The starting design was a nanobody directed at a BMC circularly permuted domain-containing protein from the Terrabacteria group.

Target sequence, possibly a single domain of the protein: MECRIIKSPGEGTLAILNRRKGSGPRAELDAPDAIGLVQGKLIEMVCAADIAEKAVGVTVEDIRGSCPQNMIMLAIFGDTASVLAAIEEIKRREKNKEW

Starting nanobody: QVQLVETGGGLVQPGGSLRLSCTASGFISRFDWMRWVRQAPGKGLEWLSGISRDGTITTYADSVKGRFTISRDNAKNTLYLQMNSLQPDDTAVYFCAALEVPGVVDINDPDKYYYWGQGTQVTVSS

Backbone model:
């Protein structure tokens, strides 16, 4: 499962993700301090979303491909510490097989 | 270059307590995340706890939740791990580690993006 974190994302980066969010585009009123990106099998990304929401105060979104029902990536929005904590919990459970 | 130094390890009886300290050559307030990790003899690294820059977010592994407390004092430039109710299987070398996110980080192998201390030995035995 591939994981990245983006600290202080630029407006263009946010626009790319906003256009592909499962909840649809919205006004960019509140830019997050960081974005976590998680990509893997669909079942892994869905489990990761639940882990992230339960671990800390972050927002999770599916990122869609060309087909609107096709989740290609999980996005995690929040402050840098919250996004780091969420991803570390996801990776810890993956490593220990504690899904 | 960042240098982290752990202190406060030693020999303690089962049920005892220790407080570990970690200091940095620079200011620890620069790091987005700090954590404690341990390595028991012949075992791999075990994640224990993490803390945010301002201390408002803390995480714990299930194995230490309720017994260990992570904290930091940015004014004293020190990260702490309070360890209570120690048992023989807590015997390990304890490391502090720190991360500053430089924009975009590939965290699939997070251990290689952290700065690490040299570790301090904790031994729990009668």
């Amino acid at each position: 499962m591939e994981c990245r974190i983006i600290k202080s994302p630029g407006e263009g980066t946010l626009a790319i993700l906003n256009r592909r969010k499962g909840s649809g585009p919205r006004a960019e009123l509140d830019a997050p301090d960081a974005i976590g990106l998680v990509q893997g099998k669909l079942i892994e990304m869905v489990c990761a979303a639940d882990i992230a929401e339960k671990a800390v105060g972050v927002t999770v979104e599916d990122i869609r491909g060309s087909c609107p029902q096709n989740m290609i990536m999980l996005a995690i929005f929040g402050d840098t510490a919250s996004v780091l904590a969420a991803i570390e919990e996801i990776k810890r459970r993956e490593k220990n097989k504690e899904w | 270059q960042v240098q982290l130094v752990e202190t406060g390890g030693g020999l303690v009886q089962p049920g005892g307590s220790l407080r570990l300290s970690c200091t940095a050559s620079g200011f620890i307030s620069r790091f987005d995340w700090m954590r404690w990790v341990r390595q028991a003899p012949g075992k791999g690294l075990e994640w224990l706890s993490g803390i945010s820059r301002d201390g408002t977010i803390t995480t714990y592994a299930d194995s230490v939740k309720g017994r260990f407390t992570i904290s930091r004092d940015n004014a004293k430039n020190t990260l702490y791990l309070q360890m209570n109710s120690l048992q023989p299987d807590d015997t390990a070398v304890y490391f502090c580690a720190a991360l500053e996110v430089p924009g975009v980080v590939d965290i699939n192998d997070p251990d290689k993006y952290y700065y690490w201390g040299q570790g301090t030995q904790v031994t729990v035995s009668s």

All structures and outcomes here are computer predictions, and no binding was measured. Residues are numbered sequentially along each chain, without an antibody numbering scheme.

The nanobody's CDR3 ran alongside a target strand, with G103, V105 and I107 forming backbone hydrogen bonds to target K7, I5 and C3. In CDR1, W33 lay against A81, L84 and A85 of a target helix. Binder D32 and R35 formed salt bridges with target K7 and E88, respectively. This design was the first template, meaning the best design so far, from which each mutant was made and against which it was judged.

## Mutant 1: V105I

The CDR3 substitution V105I left predicted affinity about the same. Isoleucine kept the backbone hydrogen bond to target I5 and added side-chain contact with it, but the extra methyl group brought no clear benefit. The template kept valine.

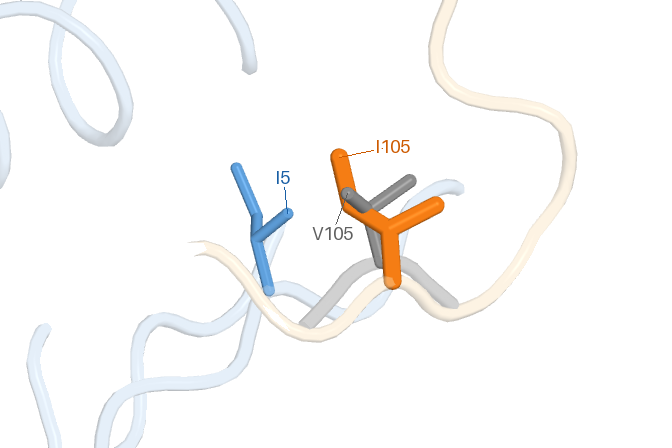
V105I beside target I5, with the old side chain in gray, the new one in orange and the target in blue. In every panel, a dashed line is a polar contact in that particular model; the description keeps to bonds found in a majority of the models.

## Mutant 2: V101I

With V101I, also in CDR3, computed binding was essentially unchanged. Both side chains rested against target K7 and L84, suggesting that the site tolerated a slightly larger hydrophobic residue without rewarding it. Valine stayed.

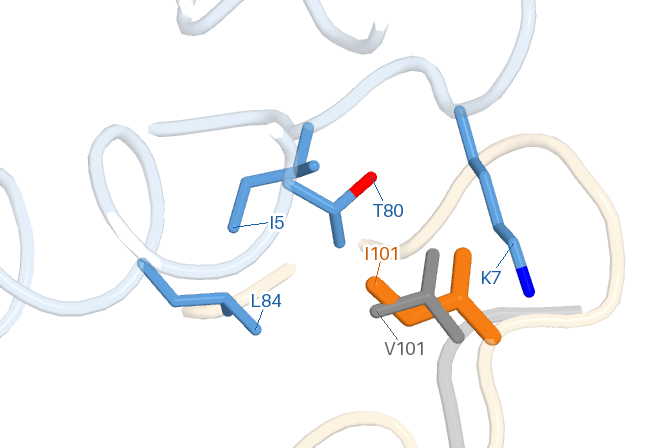
V101I among target I5, K7, T80 and L84.

## Mutant 3: G103A

G103A lowered predicted affinity. Glycine had paired its backbone with that of target K7, whereas the alanine mutant could not be placed reliably on the target. Glycine can adopt backbone angles that other residues disfavor, and CDR3 may have needed that freedom here.

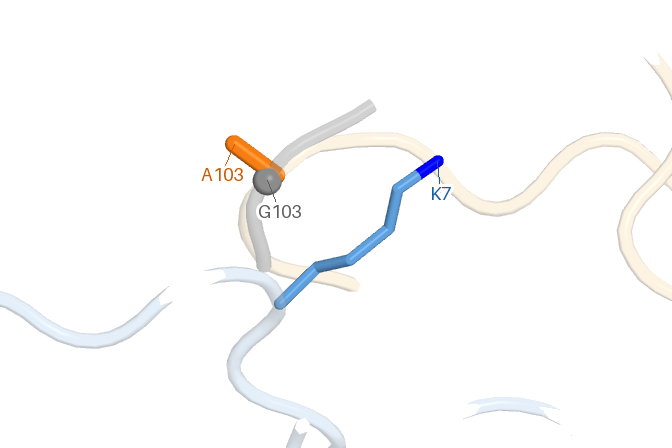
G103A next to target K7.

## Mutant 4: I107L

Computed binding went up with I107L. Leucine preserved the backbone bond to target C3 and the contacts with C3 and I87, and also reached I5 and L84. Branching farther from the backbone probably let it better fill the hydrophobic space between strand and helix. Elsewhere, binder D106 no longer sat near the like-charged target E2, and binder Y114 lost its hydrogen bond to target E88. This mutant became the template.

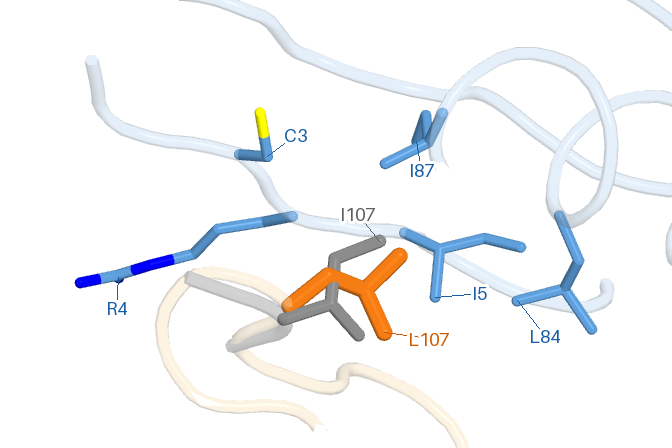
I107L with target C3, R4, I5, L84 and I87.

## Mutant 5: S52K

The CDR2 mutant S52K was expected to be a far weaker binder. Serine had only grazed target A81, and with lysine no dependable binding arrangement emerged. A long, charged side chain may have been hard to accommodate so close to the helix.

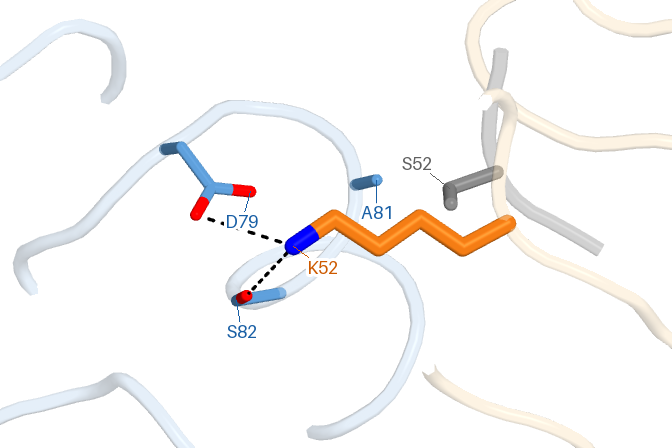
S52K near target D79, A81 and S82.

## Mutant 6: N108L

Predicted affinity was lower for N108L in CDR3. Asparagine had leaned on target E2 and hydrogen-bonded to the backbone of C3. A leucine side chain cannot make that bond, a plausible reason for the decline, although the mutant's placement was uncertain.

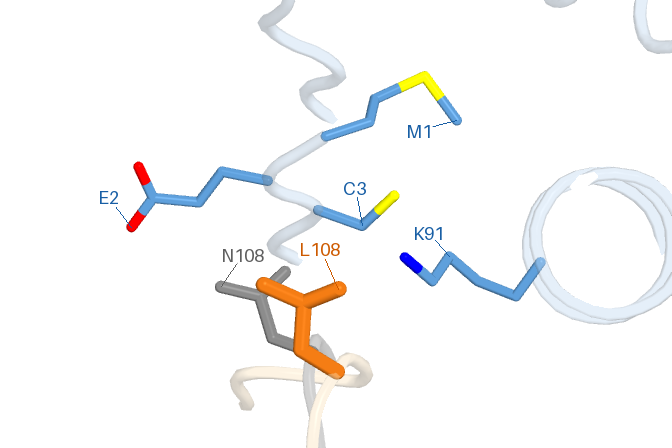
N108L with target M1, E2, C3 and K91.

## Mutant 7: D32Y, S52T and L107I

Combining D32Y, S52T and L107I sent computed binding sharply down. The complex could not be modelled with confidence. Tyrosine removed the charge that had paired with target K7, threonine added bulk beside A81, and isoleucine undid the earlier gain at binder position 107. Any of the three could have contributed.

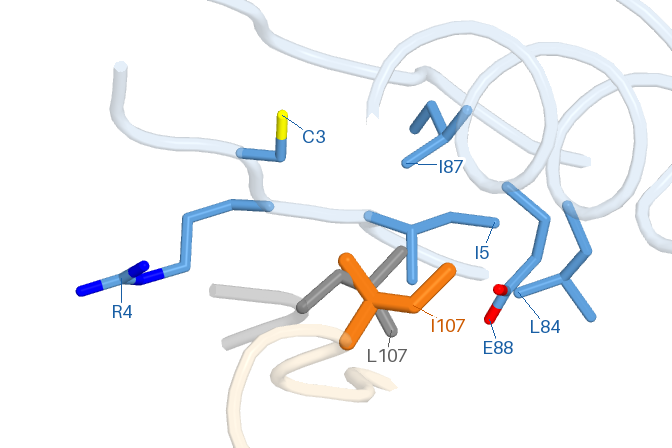
L107I with target C3, R4, I5, L84, I87 and E88.

## Mutant 8: W33Y, G103S and V105I

Together, W33Y, G103S and V105I gave a lower predicted affinity. Tyrosine still touched target A81 and L84, but lacked tryptophan's contacts with A85 and E88, including the hydrogen bond to E88. Binder S103 and I105 kept their backbone pairing. Contacts also shifted elsewhere, with binder Y114 replacing framework W47 as a partner of target E88. The smaller ring's reduced coverage of the helix is a possible cause, but W33Y was not tested alone.

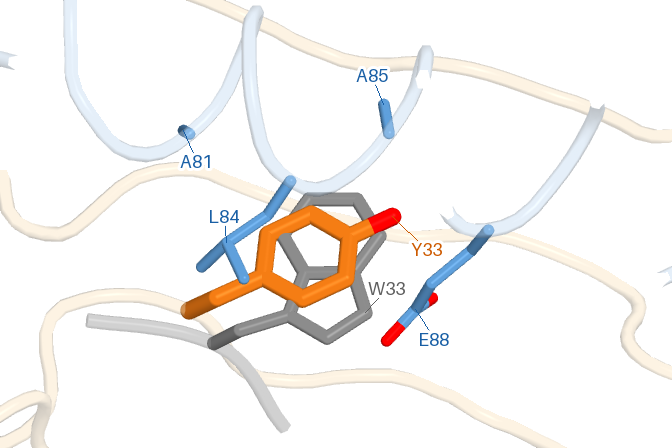
W33Y against target A81, L84, A85 and E88.

## Mutant 9: G103E

G103E was expected to make a weaker binder. Its position on the target was unresolved, leaving the fate of glycine's backbone bond to target K7 unknown. Glutamate might seem a natural partner for that lysine, but the similar result with alanine suggests that losing glycine mattered more than charge.

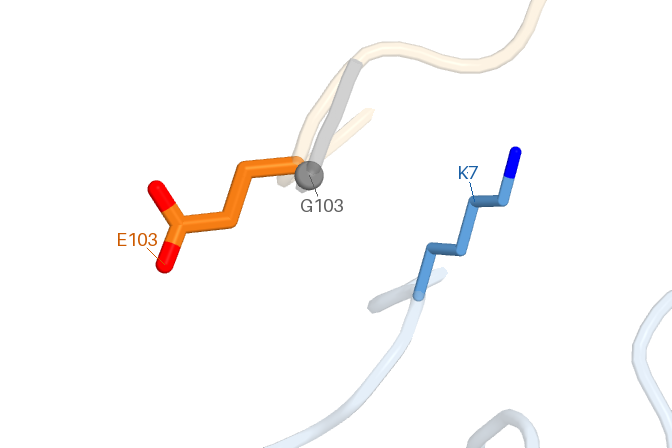
G103E beside target K7.

## Mutant 10: S52V

Computed binding fell with S52V. Valine made fuller contact with target A81 than serine had, but binder W33 lost its own contact with A81, and framework L45 and W47 lost hydrogen bonds to target K95 and E88. A larger residue here may have crowded its neighbors, costing more than it gained.

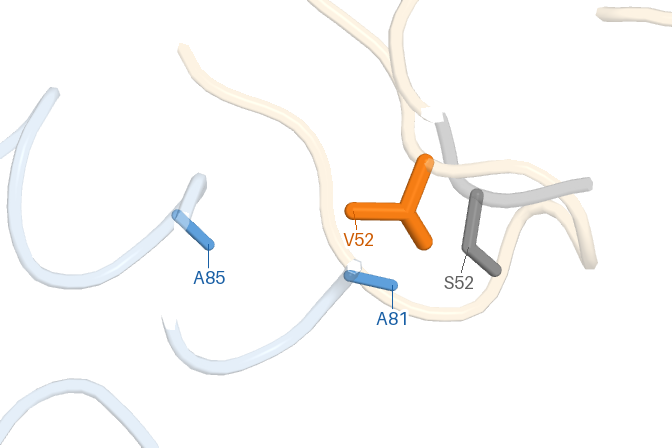
S52V near target A81 and A85.

## Mutant 11: I57S, V105L and N108T

The mutant carrying I57S, V105L and N108T had a much higher predicted affinity and became the template. Threonine retained asparagine's contact with target E2 and its hydrogen bond to the C3 backbone. It added backbone pairing with C3, a hydrogen bond to R4 and a bond from its own backbone to K91. Binder L105 kept the pairing with target I5, while S57 only brushed D79, A81 and S82, where isoleucine had rested against the latter two.

Elsewhere, binder P110 met target K91, and binder V101 and Y114 gained hydrogen bonds to K7 and E88, as contacts from framework L45 and W47 were lost. This mutant alone could not show which substitution was responsible.

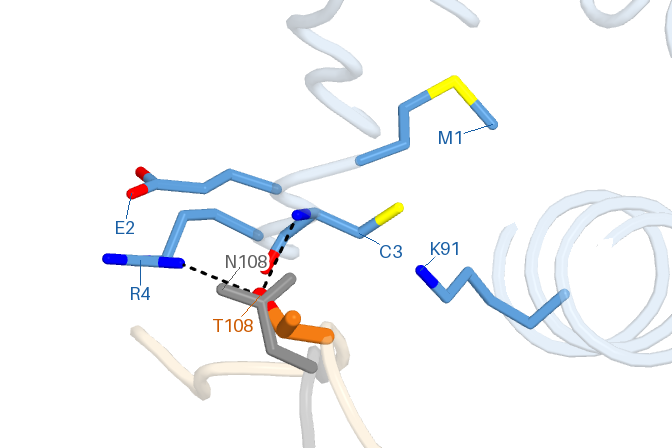
N108T among target M1, E2, C3, R4 and K91.

## Mutant 12: L107W

L107W brought a steep drop in computed binding. Leucine had nestled among target C3, I5, L84 and I87, whereas tryptophan yielded no trustworthy model of the complex. Its large, rigid rings were probably too much for that space.

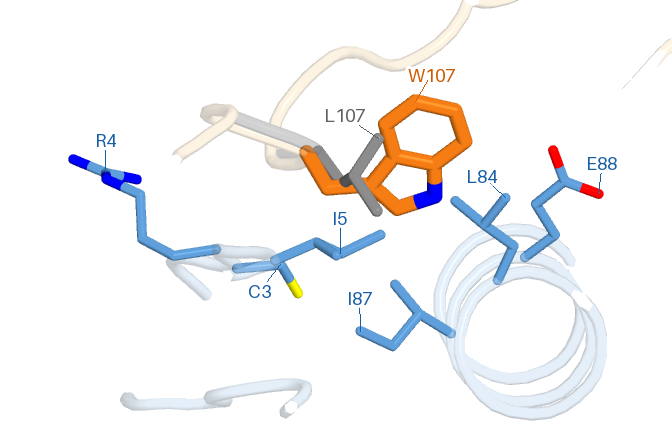
L107W with target C3, R4, I5, L84, I87 and E88.

## Mutant 13: S57I

S57I, a return to the starting residue, raised predicted affinity. Isoleucine settled against target S82, which serine had scarcely reached, and this fuller contact may have outweighed the loss of binder V101's backbone hydrogen bond to target K7. The gain in mutant 11 therefore probably came despite I57S. The new template carried I57 along with L105, L107 and T108.

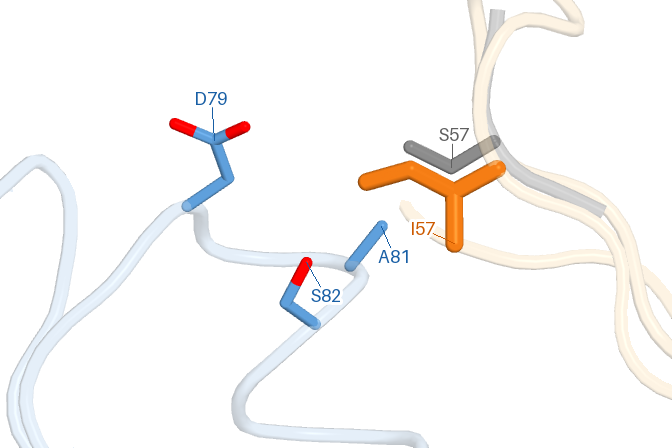
S57I beside target D79, A81 and S82.

## Mutant 14: W33L, I57S and V101E

With W33L, I57S and V101E, the nanobody was expected to be a much weaker binder. No reliable placement was found. The substitutions shrank two side chains that had lain on the target helix and put a charge where valine had touched target I5, K7 and L84. Their shares of the loss could not be separated.

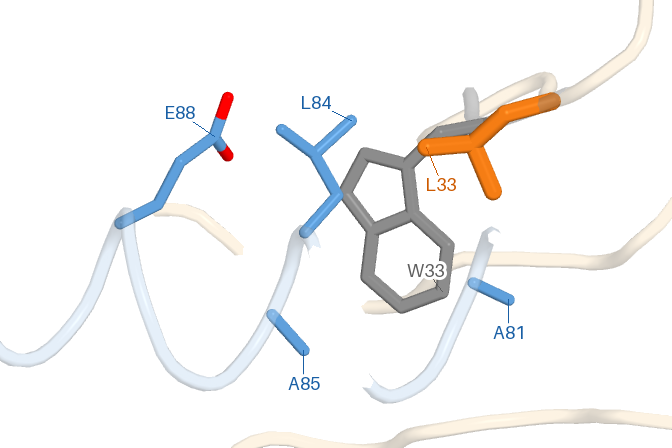
W33L with target A81, L84, A85 and E88.

## Mutant 15: T108N

The reversion T108N reduced computed binding. Asparagine hydrogen-bonded to target E2 and the C3 backbone, but gave up threonine's backbone pairing with C3 and its bonds to R4 and K91. Binder P110 also lost touch with K91. This single substitution supported a role for T108 in the gain of mutant 11, perhaps through extending the strand pairing.

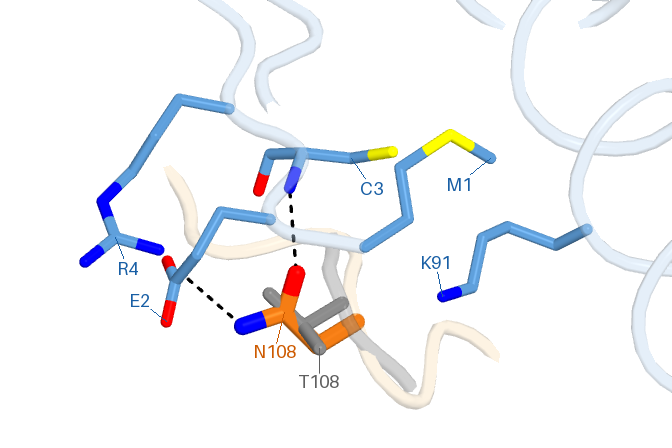
T108N among target M1, E2, C3, R4 and K91.

## Mutant 16: V101Q

Predicted affinity was far lower after V101Q. Glutamine still met target I5 and K7 but no longer L84, and binder D32 lost contact with target T80. A new salt bridge from binder D111 to target K95 did not compensate. Since isoleucine had been tolerated, this position appeared to need a nonpolar side chain.

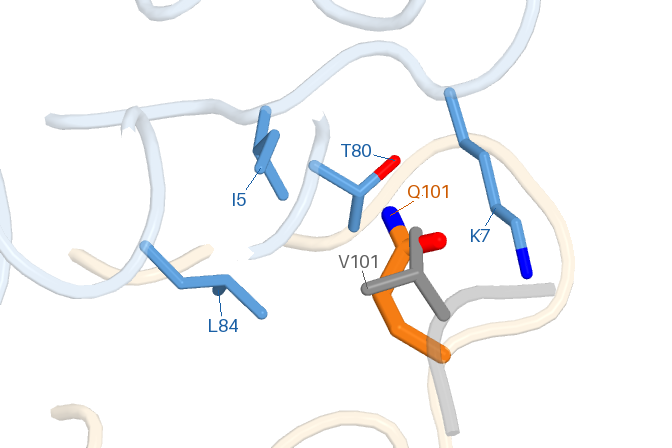
V101Q with target I5, K7, T80 and L84.

## Mutant 17: D106T

D106T in CDR3 caused a large fall in computed binding. Aspartate had lain against target R4 and formed a salt bridge with it. Threonine instead hydrogen-bonded to the target C3 backbone, and binder T108 lost its bond to R4. The negative charge probably helped hold that arginine within reach of both residues.

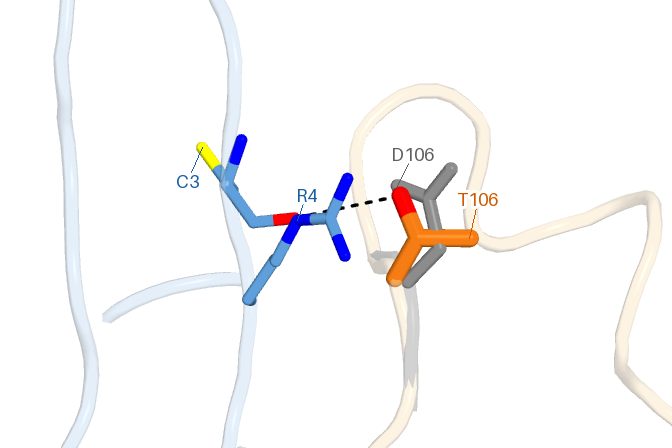
D106T beside target C3 and R4.

## The final design

The best design overall was mutant 13, which differed from the start by V105L, I107L and N108T and was expected to be a far stronger binder.

Final nanobody: QVQLVETGGGLVQPGGSLRLSCTASGFISRFDWMRWVRQAPGKGLEWLSGISRDGTITTYADSVKGRFTISRDNAKNTLYLQMNSLQPDDTAVYFCAALEVPGVLDLTDPDKYYYWGQGTQVTVSS

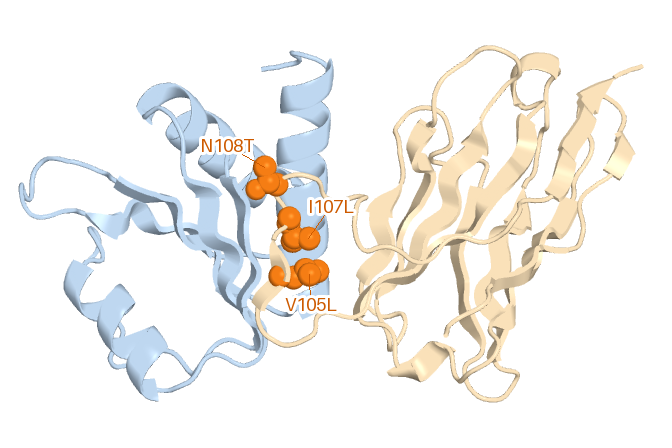
The whole final complex, with the target in pale blue, the binder in pale orange and the side chains that differ from the start as orange spheres.

The predictions favor a binder whose CDR3 pairs its backbone with the target strand from C3 to K7, through binder positions 103, 105, 107 and 108. Along that stretch they prefer glycine at 103, aspartate at 106 opposite target R4, leucine at 107 between strand and helix, and threonine at 108 for its hydrogen bonds. Position 101 suits valine or isoleucine. Position 105 accommodates valine, isoleucine or leucine, though leucine's own contribution was not isolated.

On the target helix, the favored design keeps W33 across A81, L84 and A85, I57 against S82 and a small serine at 52. Binder D32 and R35 retain their salt bridges to target K7 and E88, although neither they nor W33 were varied alone. The predictions argue against added bulk at binder positions 52 and 103, a large aromatic ring at 107, a polar side chain at 101, and loss of the charge at 106 or of hydrogen bonding at 108.